Redesigning a helical minibinder against a Burkholderia inclusion body protein

The target is an inclusion body protein from the Burkholderia cepacia complex, and the site chosen on it sets a mixed chemical problem. Its middle is a greasy patch formed by β-strands, which calls for nonpolar side chains. Around that patch sit several acidic residues, which invite positive charge, and to one side runs a loop rich in proline and polar residues. A binder has to satisfy all three surfaces at once, and a side chain that suits one may be wasted on another.

The target sequence is: MSNIFMQIVYDAEHIWNKWKDNIPSNNSSSNPFQLPHEDIFMVVSPIYLQDPNTQAGPDLSIRAEMGDEIRWAGITVSDDVEYSVIMYNIILNPYVNPNKQVTSTPDPRLAYPYVPVPKESGGVVDPLNCNFQQIPEYFLSCDITDYGEESYSVQFYITRGERKLAYFEWDPKITVSPLD

The binder is a 68-residue helical minibinder, and its starting sequence is: HRRRSRRRRRRPRRRLLKIILRVALESLAPKSSPEDDELFAEMYAAANDPDASDAELRAIFREIKRLR

In silico complex, binder last:
Amino acid sequence: MSNIFMQIVYDAEHIWNKWKDNIPSNNSSSNPFQLPHEDIFMVVSPIYLQDPNTQAGPDLSIRAEMGDEIRWAGITVSDDVEYSVIMYNIILNPYVNPNKQVTSTPDPRLAYPYVPVPKESGGVVDPLNCNFQQIPEYFLSCDITDYGEESYSVQFYITRGERKLAYFEWDPKITVSPLD
Amino acid sequence: HRRRSRRRRRRPRRRLLKIILRVALESLAPKSSPEDDELFAEMYAAANDPDASDAELRAIFREIKRLR
């Protein structure tokens, strides 16, 4: 059983600046603004790619086994200007395969792994003696339950500093093939 | 008088972003044209630069999108 890390990369600043004047006043977590795929792509480790030409695209061809876990996480290229992305829902699209699911529904997870941090005293860092800090890690988790094609609606919001700016969604796809 | 931003502190998400961008570039490079080889080398060097700016990382993001 493997954990497949699906990293979705956004250009959140560009998304906000491109669309801010078009977002309707009733924009909310239940009425997100639909985006084209221009400012978003998905990356997995190449060891999971069935078709490497799908890397960094909206439609990934991966290979996996039943019961493998996909962990969905989002990141943005505009972090230095304090933009962030939070994916709050990933919905299976029933119109692609109404009688078949390729993955379970992704479910939000929050983990608190301990991370060692070397102690410092009087400006001297001592890597042999650490404090341990819990650092939150957020992702959405689902399991592979069948082979084939699955489409999703990924819903997220953009923040700048402590402000929520708007709610958005986009429609990626994966194709899951068996290992050889 | 210019001041360095307090954001010069360690940015764990920037390190992860650089890794993700490098993985994407490496996956795309074998399928690129020979004319793109110099461009890929430049982008890969920028993604490995500890001082790369958001603008430089965004430029890499844009070029990956163009190649797709």

In the starting model, two binder helices do most of the work. From helix 2, Leu16, Leu17, Ile20 and Val23 lie against the target's Ile75, Val77, Gln7, Val43 and Pro46. From helix 4, Phe61 covers the target's Val9, Phe41 and Val77, while Arg58 and Arg62 form salt bridges with its acidic residues. The binder's Lys65 and Arg68 hydrogen-bond to target backbone. The structures and the outcomes below are all computed, expected from a prediction model, and real binding may differ.

The first round combines p.Phe61Met, p.Arg62Asn and p.Arg68Asn. The binder with these three substitutions should, by prediction, bind the target less avidly than the parent sequence, which stays in place. Met61 keeps the contacts of Phe61, including the target's Val9, Phe41 and Val77. Arg62 had salt bridges to the target's Asp11 and Asp39, and Asn62 has no lasting contact. Asn68 still hydrogen-bonds to loop backbone, at Gln55 and Ala56. The lost charge pairing at position 62 may contribute, but the three changes cannot be separated.

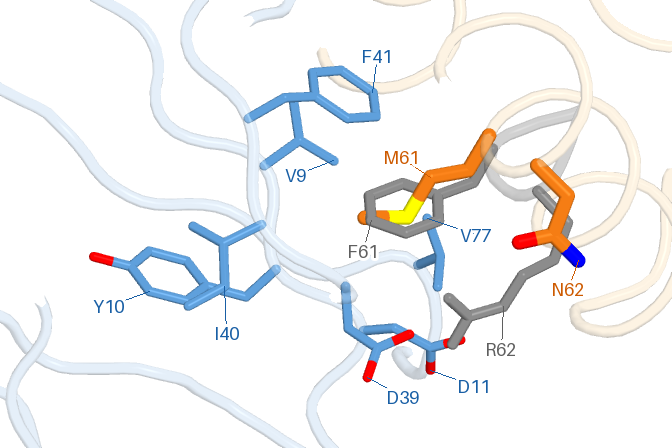
Close-up of p.Phe61Met and p.Arg62Asn, with the old side chains gray, the new ones orange and the target's Val9, Tyr10, Asp11, Asp39, Ile40, Phe41 and Val77 blue. In every panel, a dashed line is a polar contact in that particular model; the text counts only contacts that most of the models share.

The second round brings p.Lys31Glu, p.Asp54Glu and p.Ile64Tyr. Once they are introduced, the predicted interaction between binder and target weakens greatly, and the parent sequence is kept. Before the change, Lys31 rests on the target's Asn53, Asp54 sits near the like-charged Asp80, and Ile64 lies on Phe41. Afterwards the model finds no dependable arrangement of the two proteins, so there are no new contacts to interpret and no single substitution can be blamed.

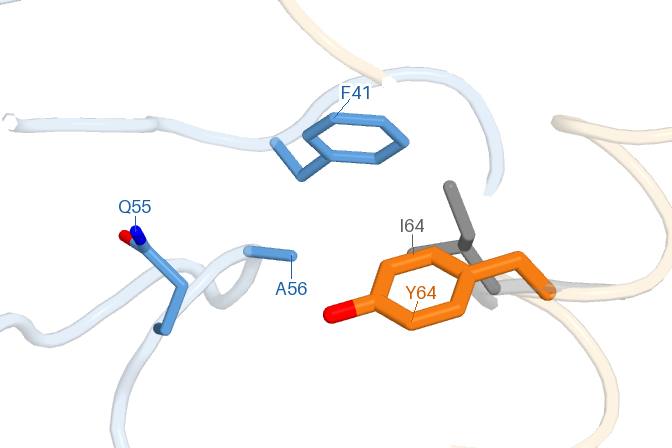
Close-up of p.Ile64Tyr, with the variant laid onto the parent's pose, near the target's Phe41, Gln55 and Ala56.

The third round makes one substitution, p.Leu17Asn, in helix 2. Next to the parent sequence, this variant is predicted to bind the target far worse, and it is dropped. Leu17 sits against the target's Ile75 and Val77; with Asn17, the model can no longer place the binder reliably. A likely reason is polarity, since an amide is a poor match for two nonpolar side chains.

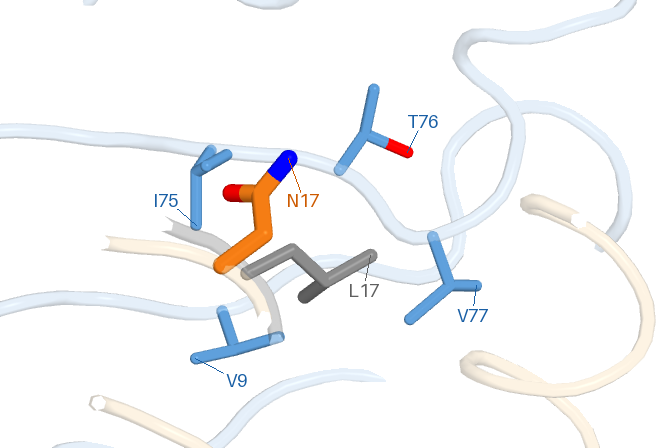
Close-up of p.Leu17Asn, with the variant laid onto the parent's pose, near the target's Val9, Ile75, Thr76 and Val77.

The fourth round joins p.Arg11Lys, p.Ala24Ser and p.Arg62Leu. The predicted binding outlook is strongly negative, and the parent sequence carries on. Arg11 has a salt bridge to the target's Asp79, Ala24 only grazes Val43, Gln55 and Ala56, and Arg62 pairs with Asp11 and Asp39. Leu62 cannot make those charge pairs, which may matter, but the bound arrangement is lost as a whole and the cause stays shared among the three.

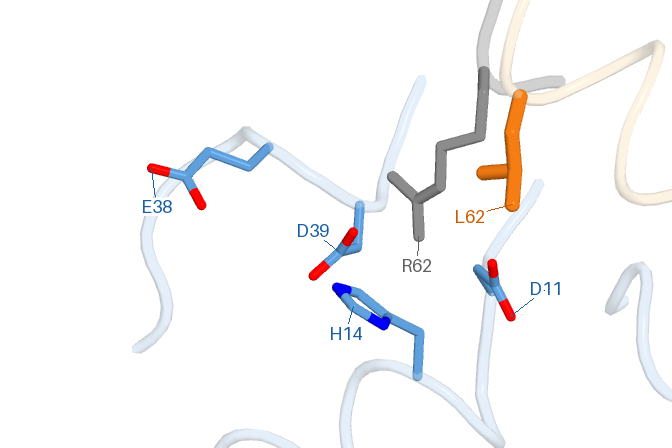
Close-up of p.Arg62Leu, with the variant laid onto the parent's pose, near the target's Asp11, His14, Glu38 and Asp39.

The fifth round tests p.Ala24Gln alone. The model says it severely weakens the interface with the target, so the parent sequence is unchanged. Ala24 faces the target from helix 2, just brushing Val43, Gln55 and Ala56. Its replacement is much larger, and no trustworthy complex is predicted with it. Size is the probable problem: the small alanine may be what lets the helix lie this close.

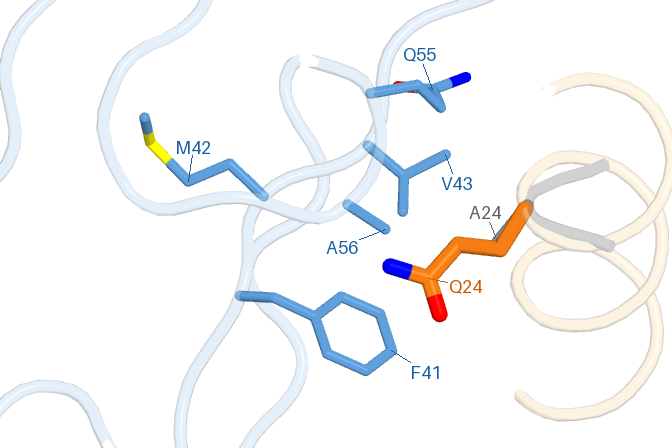
Close-up of p.Ala24Gln, with the variant laid onto the parent's pose, near the target's Phe41, Met42, Val43, Gln55 and Ala56.

The sixth round combines p.Arg2Phe, p.Ser27Thr and p.Arg68Lys. The binder with these substitutions should, by prediction, bind the target more avidly than the parent sequence, and it becomes the new parent. Residue 2 has no lasting contact before or after. Thr27 keeps the hydrogen bond of Ser27 to the target's Gln55 and adds contact with Pro52, perhaps through its extra methyl group. Lys68 retains the hydrogen bonds to the backbone of Asn53 and Gln55 but gives up Arg68's packing on Thr54 and Ala56. Some contacts of Arg11, Leu17 and Val23 also disappear, so the gain cannot be assigned to one change.

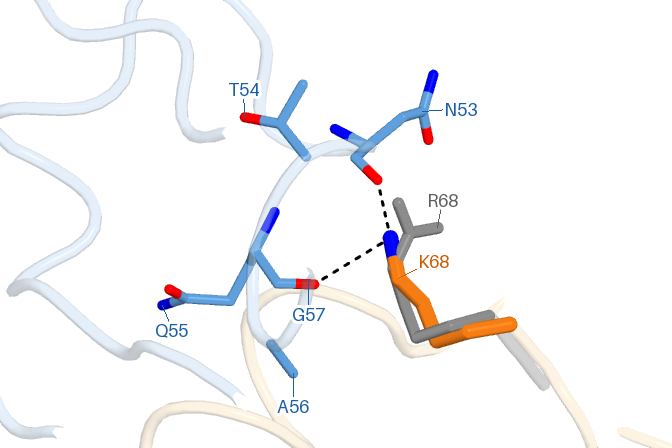
Close-up of p.Arg68Lys, near the target's Asn53, Thr54, Gln55, Ala56 and Gly57.

The seventh round changes one residue of helix 4, p.Asp54Asn. Once it is introduced, the predicted interaction between binder and target weakens, and the parent sequence is retained. Asp54 sits near the target's Asp80, a pairing of like charges that looks unfavorable on paper. Asn54 removes the charge and only skims Val77, Ser78 and Asp79. Leu17, Val23 and Lys68 even gain contacts elsewhere, so the contacts do not explain the decline.

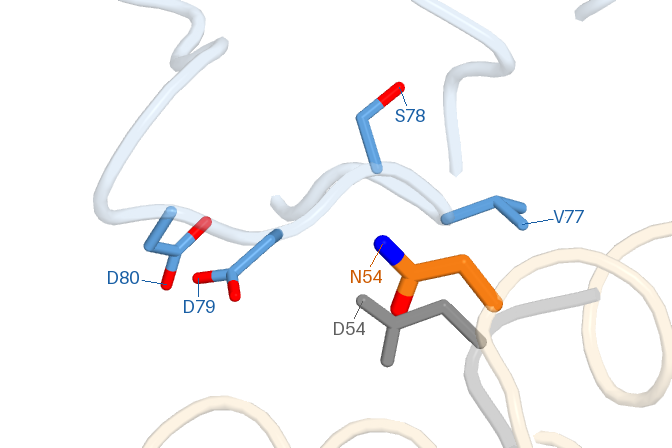
Close-up of p.Asp54Asn, near the target's Val77, Ser78, Asp79 and Asp80.

The eighth round brings together p.Ile20Leu, p.Ala24Glu and p.Phe61Trp. Next to the parent sequence, this variant is predicted to bind the target far worse, and it is not carried forward. Ile20 lies on the target's Gln7 and Val43, and Phe61 reaches Val9, Asp11, Asp39, Phe41 and Val77. The new side chains have no reliable placement. Glu24 puts a larger, charged group where Gln24 already fails by itself, which makes it a suspect, though not a proven one.

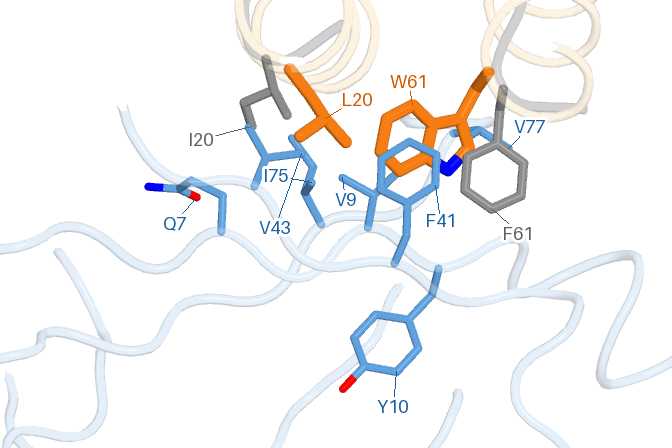
Close-up of p.Phe61Trp and p.Ile20Leu, with the variant laid onto the parent's pose, near the target's Gln7, Val9, Tyr10, Phe41, Val43, Ile75 and Val77.

The ninth round makes p.Arg14Ile, p.Leu17Asn and p.Arg62Tyr together. The predicted binding outlook is negative, and the parent sequence remains. Here the complex is still modelled: Asn17 trades Leu17's packing on Val77 for a hydrogen bond to the backbone of the target's Thr76. Tyr62 hydrogen-bonds to Asp11 and Asp39 and touches Phe41, but has no charge with which to replace Arg62's salt bridges. Arg14 merely grazed Asp79, and Ile14 has no steady partner. The poor match of Asn17 to a nonpolar surface may again count, but the set does not isolate it.

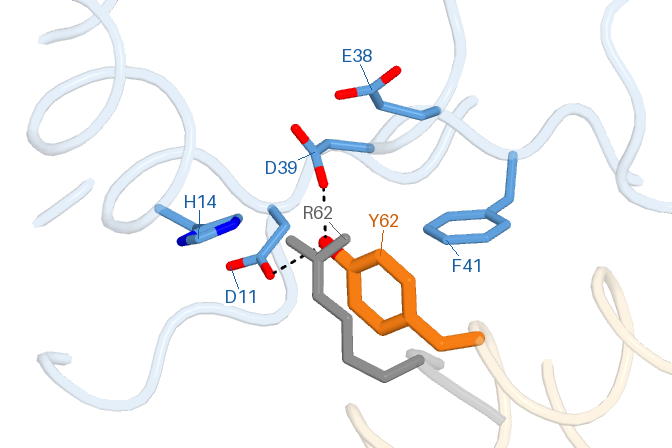
Close-up of p.Arg62Tyr, near the target's Asp11, His14, Glu38, Asp39 and Phe41.

The tenth round returns to p.Leu17Asn alone, now in the parent that carries Phe2, Thr27 and Lys68. The model says it severely weakens the interface with the target, and the parent sequence stands. Leu17 packs on the target's Val77 in this background, and with Asn17 the predicted complex again falls apart. The same mismatch between a polar amide and a nonpolar neighbor is the simplest inference.

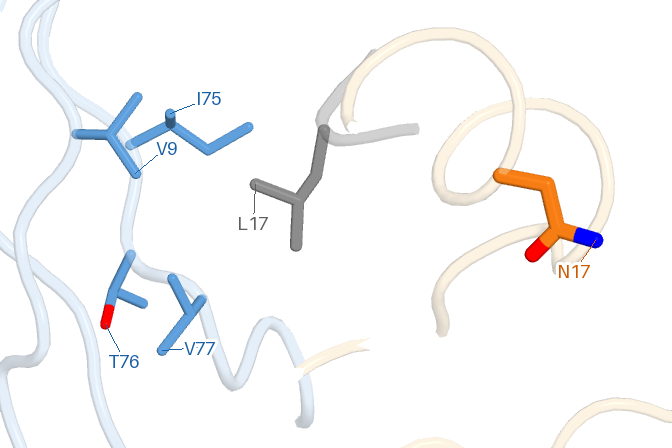
Close-up of p.Leu17Asn, with the variant laid onto the parent's pose, near the target's Val9, Ile75, Thr76 and Val77.

The eleventh round isolates p.Arg62Tyr. The binder with this substitution should, by prediction, bind the target about as avidly as the parent sequence, which is kept. Arg62 has salt bridges to the target's Asp11 and Asp39 and a hydrogen bond to His14. Tyr62 loses the charge but hydrogen-bonds to all three residues, and this polar contact may offset the loss.

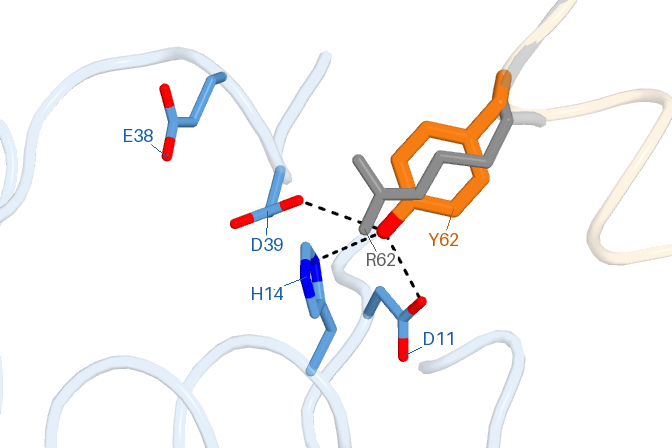
Close-up of p.Arg62Tyr, near the target's Asp11, His14, Glu38 and Asp39.

The twelfth round tests p.Lys65Trp in helix 4. Once it is introduced, the predicted interaction between binder and target weakens, and the parent sequence continues. Lys65 hydrogen-bonds to the backbone of the target's His37 and Ile40 and lies along Glu38 and Phe41. Trp65 packs on His37 and Glu38 only. The bulky aromatic ring probably fails to make up for the lost hydrogen bonds.

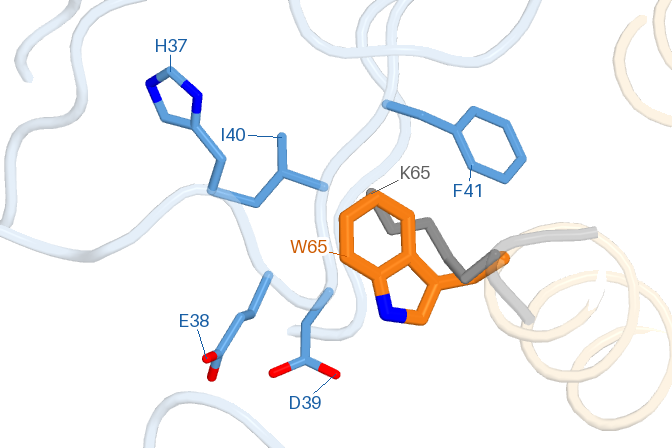
Close-up of p.Lys65Trp, near the target's His37, Glu38, Asp39, Ile40 and Phe41.

The thirteenth round is p.Lys31Ile, toward the end of helix 2. Next to the parent sequence, this variant is predicted to bind the target better, and it becomes the new parent. Lys31 has no steady contact in the preceding model, whereas Ile31 rests on the target's Pro52 and Asn53. A nonpolar side chain plausibly suits the proline better than a charged one does.

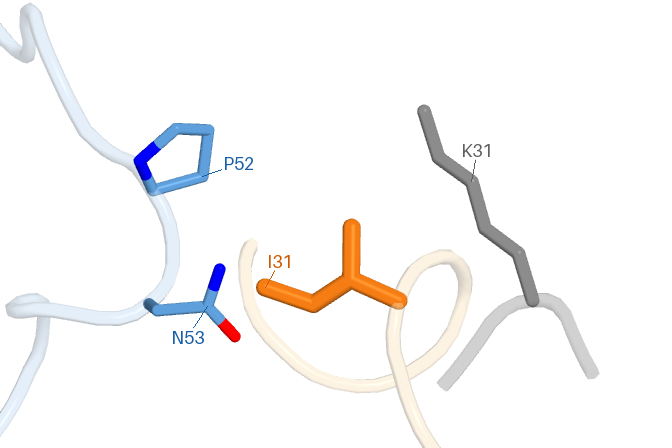
Close-up of p.Lys31Ile, with the old binder laid onto the new pose, near the target's Pro52 and Asn53.

The fourteenth round places p.Leu17Asn in this newest parent. The predicted binding outlook is strongly negative, and the parent sequence is unchanged. Leu17 still packs on the target's Val77, and Asn17 once more leaves no dependable interface. The added Ile31 does not compensate, which fits the view that a polar group is poorly placed here.

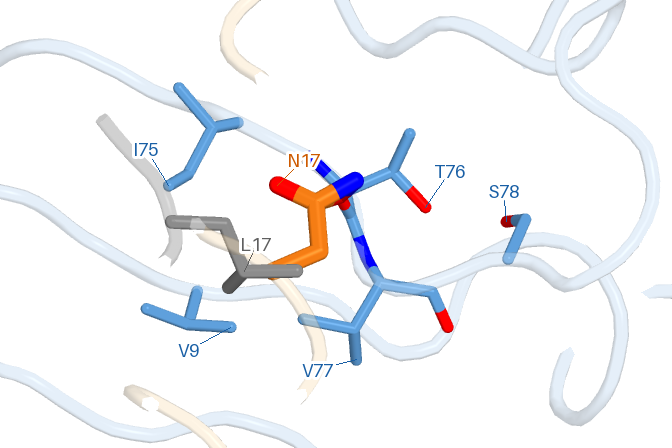
Close-up of p.Leu17Asn, near the target's Val9, Ile75, Thr76, Val77 and Ser78.

The fifteenth round combines p.Arg13Leu, p.Ser53Thr and p.Ala55Arg. The model says the set leaves the interface with the target about as strong as before, so the parent sequence is kept. Arg13 gives up a hydrogen bond to the target's Ser84, and Leu13 just grazes Ile75. Residues 53 and 55 have no lasting contact in either form. Leu17 gains packing on Ile75 and Phe61 on Ile40, while Arg58 loses its salt bridge to Glu13 and Arg62 some contacts with Asp11 and His14. These gains and losses may roughly cancel.

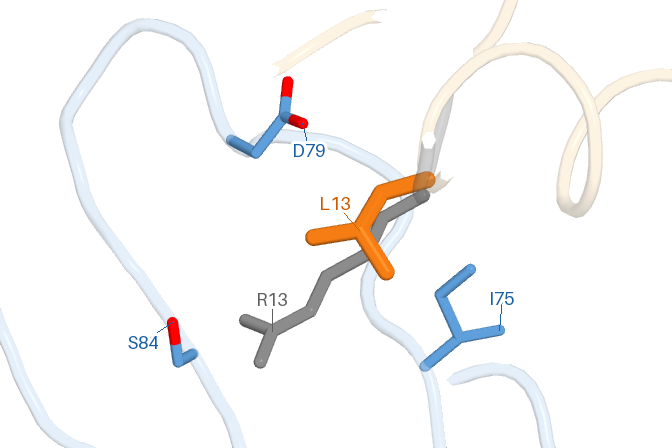
Close-up of p.Arg13Leu, near the target's Ile75, Asp79 and Ser84.

The sixteenth round tests p.Leu28Gly in helix 2. The binder with this substitution should, by prediction, bind the target far less avidly than the parent sequence, which remains. Leu28 only skims the target's Pro52, Gln55 and Ala56, so the size of the effect exceeds what its contacts suggest. Glycine is a poor helix former, and a less stable helix 2 is one possible reason.

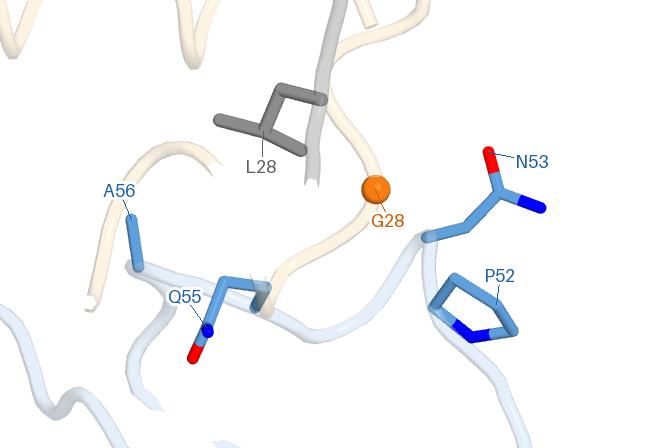
Close-up of p.Leu28Gly, with the variant laid onto the parent's pose, near the target's Pro52, Asn53, Gln55 and Ala56.

The seventeenth round joins p.Leu17Ala, p.Leu28Tyr and p.Arg62His. Once they are introduced, the predicted interaction between binder and target weakens greatly, and the parent sequence is retained. Leu17 packs on the target's Val77, Leu28 grazes the loop, and Arg62 bridges to Asp11 and Asp39 while hydrogen-bonding to His14 and the backbone of Glu38. None of the replacements has a reliable position. Ala17 is too small to cover as much nonpolar surface as leucine, but its share of the loss is unknown.

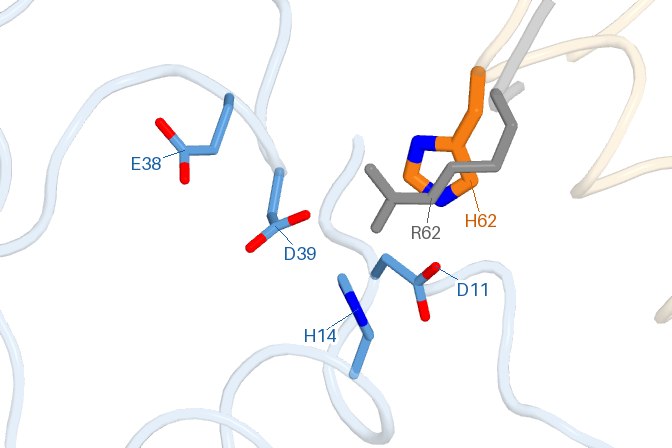
Close-up of p.Arg62His, with the variant laid onto the parent's pose, near the target's Asp11, His14, Glu38 and Asp39.

The eighteenth round is p.Val23Ile, a small enlargement in helix 2. Next to the parent sequence, this variant is predicted to bind the target about equally well, so it is not carried forward. Both side chains pack on the target's Val43. The extra carbon brings no new contact of its own, which may be why little changes.

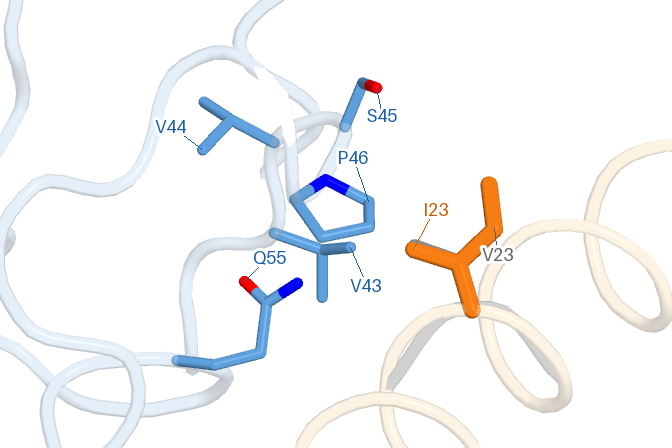
Close-up of p.Val23Ile, near the target's Val43, Val44, Ser45, Pro46 and Gln55.

The best design overall is therefore the parent set in the thirteenth round, carrying Phe2, Thr27, Ile31 and Lys68. It is predicted to bind far better than the starting binder, and its sequence is: HFRRSRRRRRRPRRRLLKIILRVALETLAPISSPEDDELFAEMYAAANDPDASDAELRAIFREIKRLK

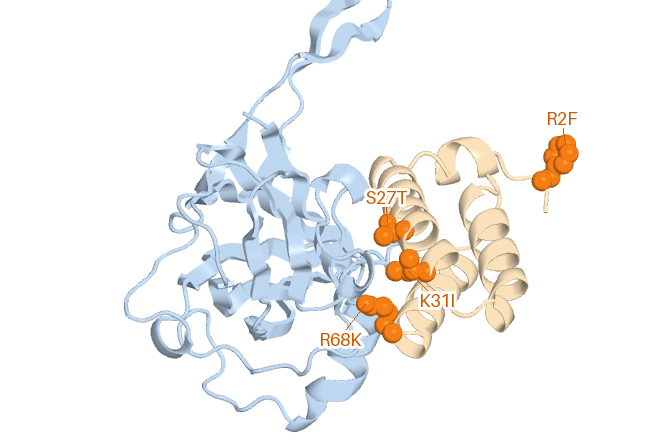
The whole final complex, with the target pale blue, the binder pale orange and the side chains that differ from the start shown as orange spheres.

What the predictions favor at this site is a nonpolar helix 2 held in place by a polar, mostly basic helix 4. Position 17 most clearly needs a nonpolar side chain against the target's Val77: leucine serves, and asparagine alone fails in every background tried. Position 23 accepts valine or isoleucine against Val43. Position 24 is best kept small, since glutamine alone is very damaging. Position 28 should not be glycine. Near the target's Pro52, isoleucine at position 31 is favored over lysine, and threonine at 27 is promising, though it arrived with other changes.

On helix 4, position 62 wants a side chain that can engage Asp11, Asp39 and His14. Arginine does so with charge and tyrosine with hydrogen bonds, at about equal predicted strength; asparagine, leucine and histidine appear only in weaker combinations. Lysine at 65 is worth keeping for its hydrogen bonds to target backbone, which tryptophan loses. Aspartate at 54 is better left alone, even beside Asp80, for reasons the contacts do not reveal. At 68, lysine keeps the backbone hydrogen bonds to the loop, but its own effect is untested. Phe61 and Ile64 cover nonpolar surface, and their replacements were tried only in company, so keeping them is prudent rather than proven. Above all, the predictions advise against placing polar groups on the greasy strands or bulk where helix 2 runs close to the target.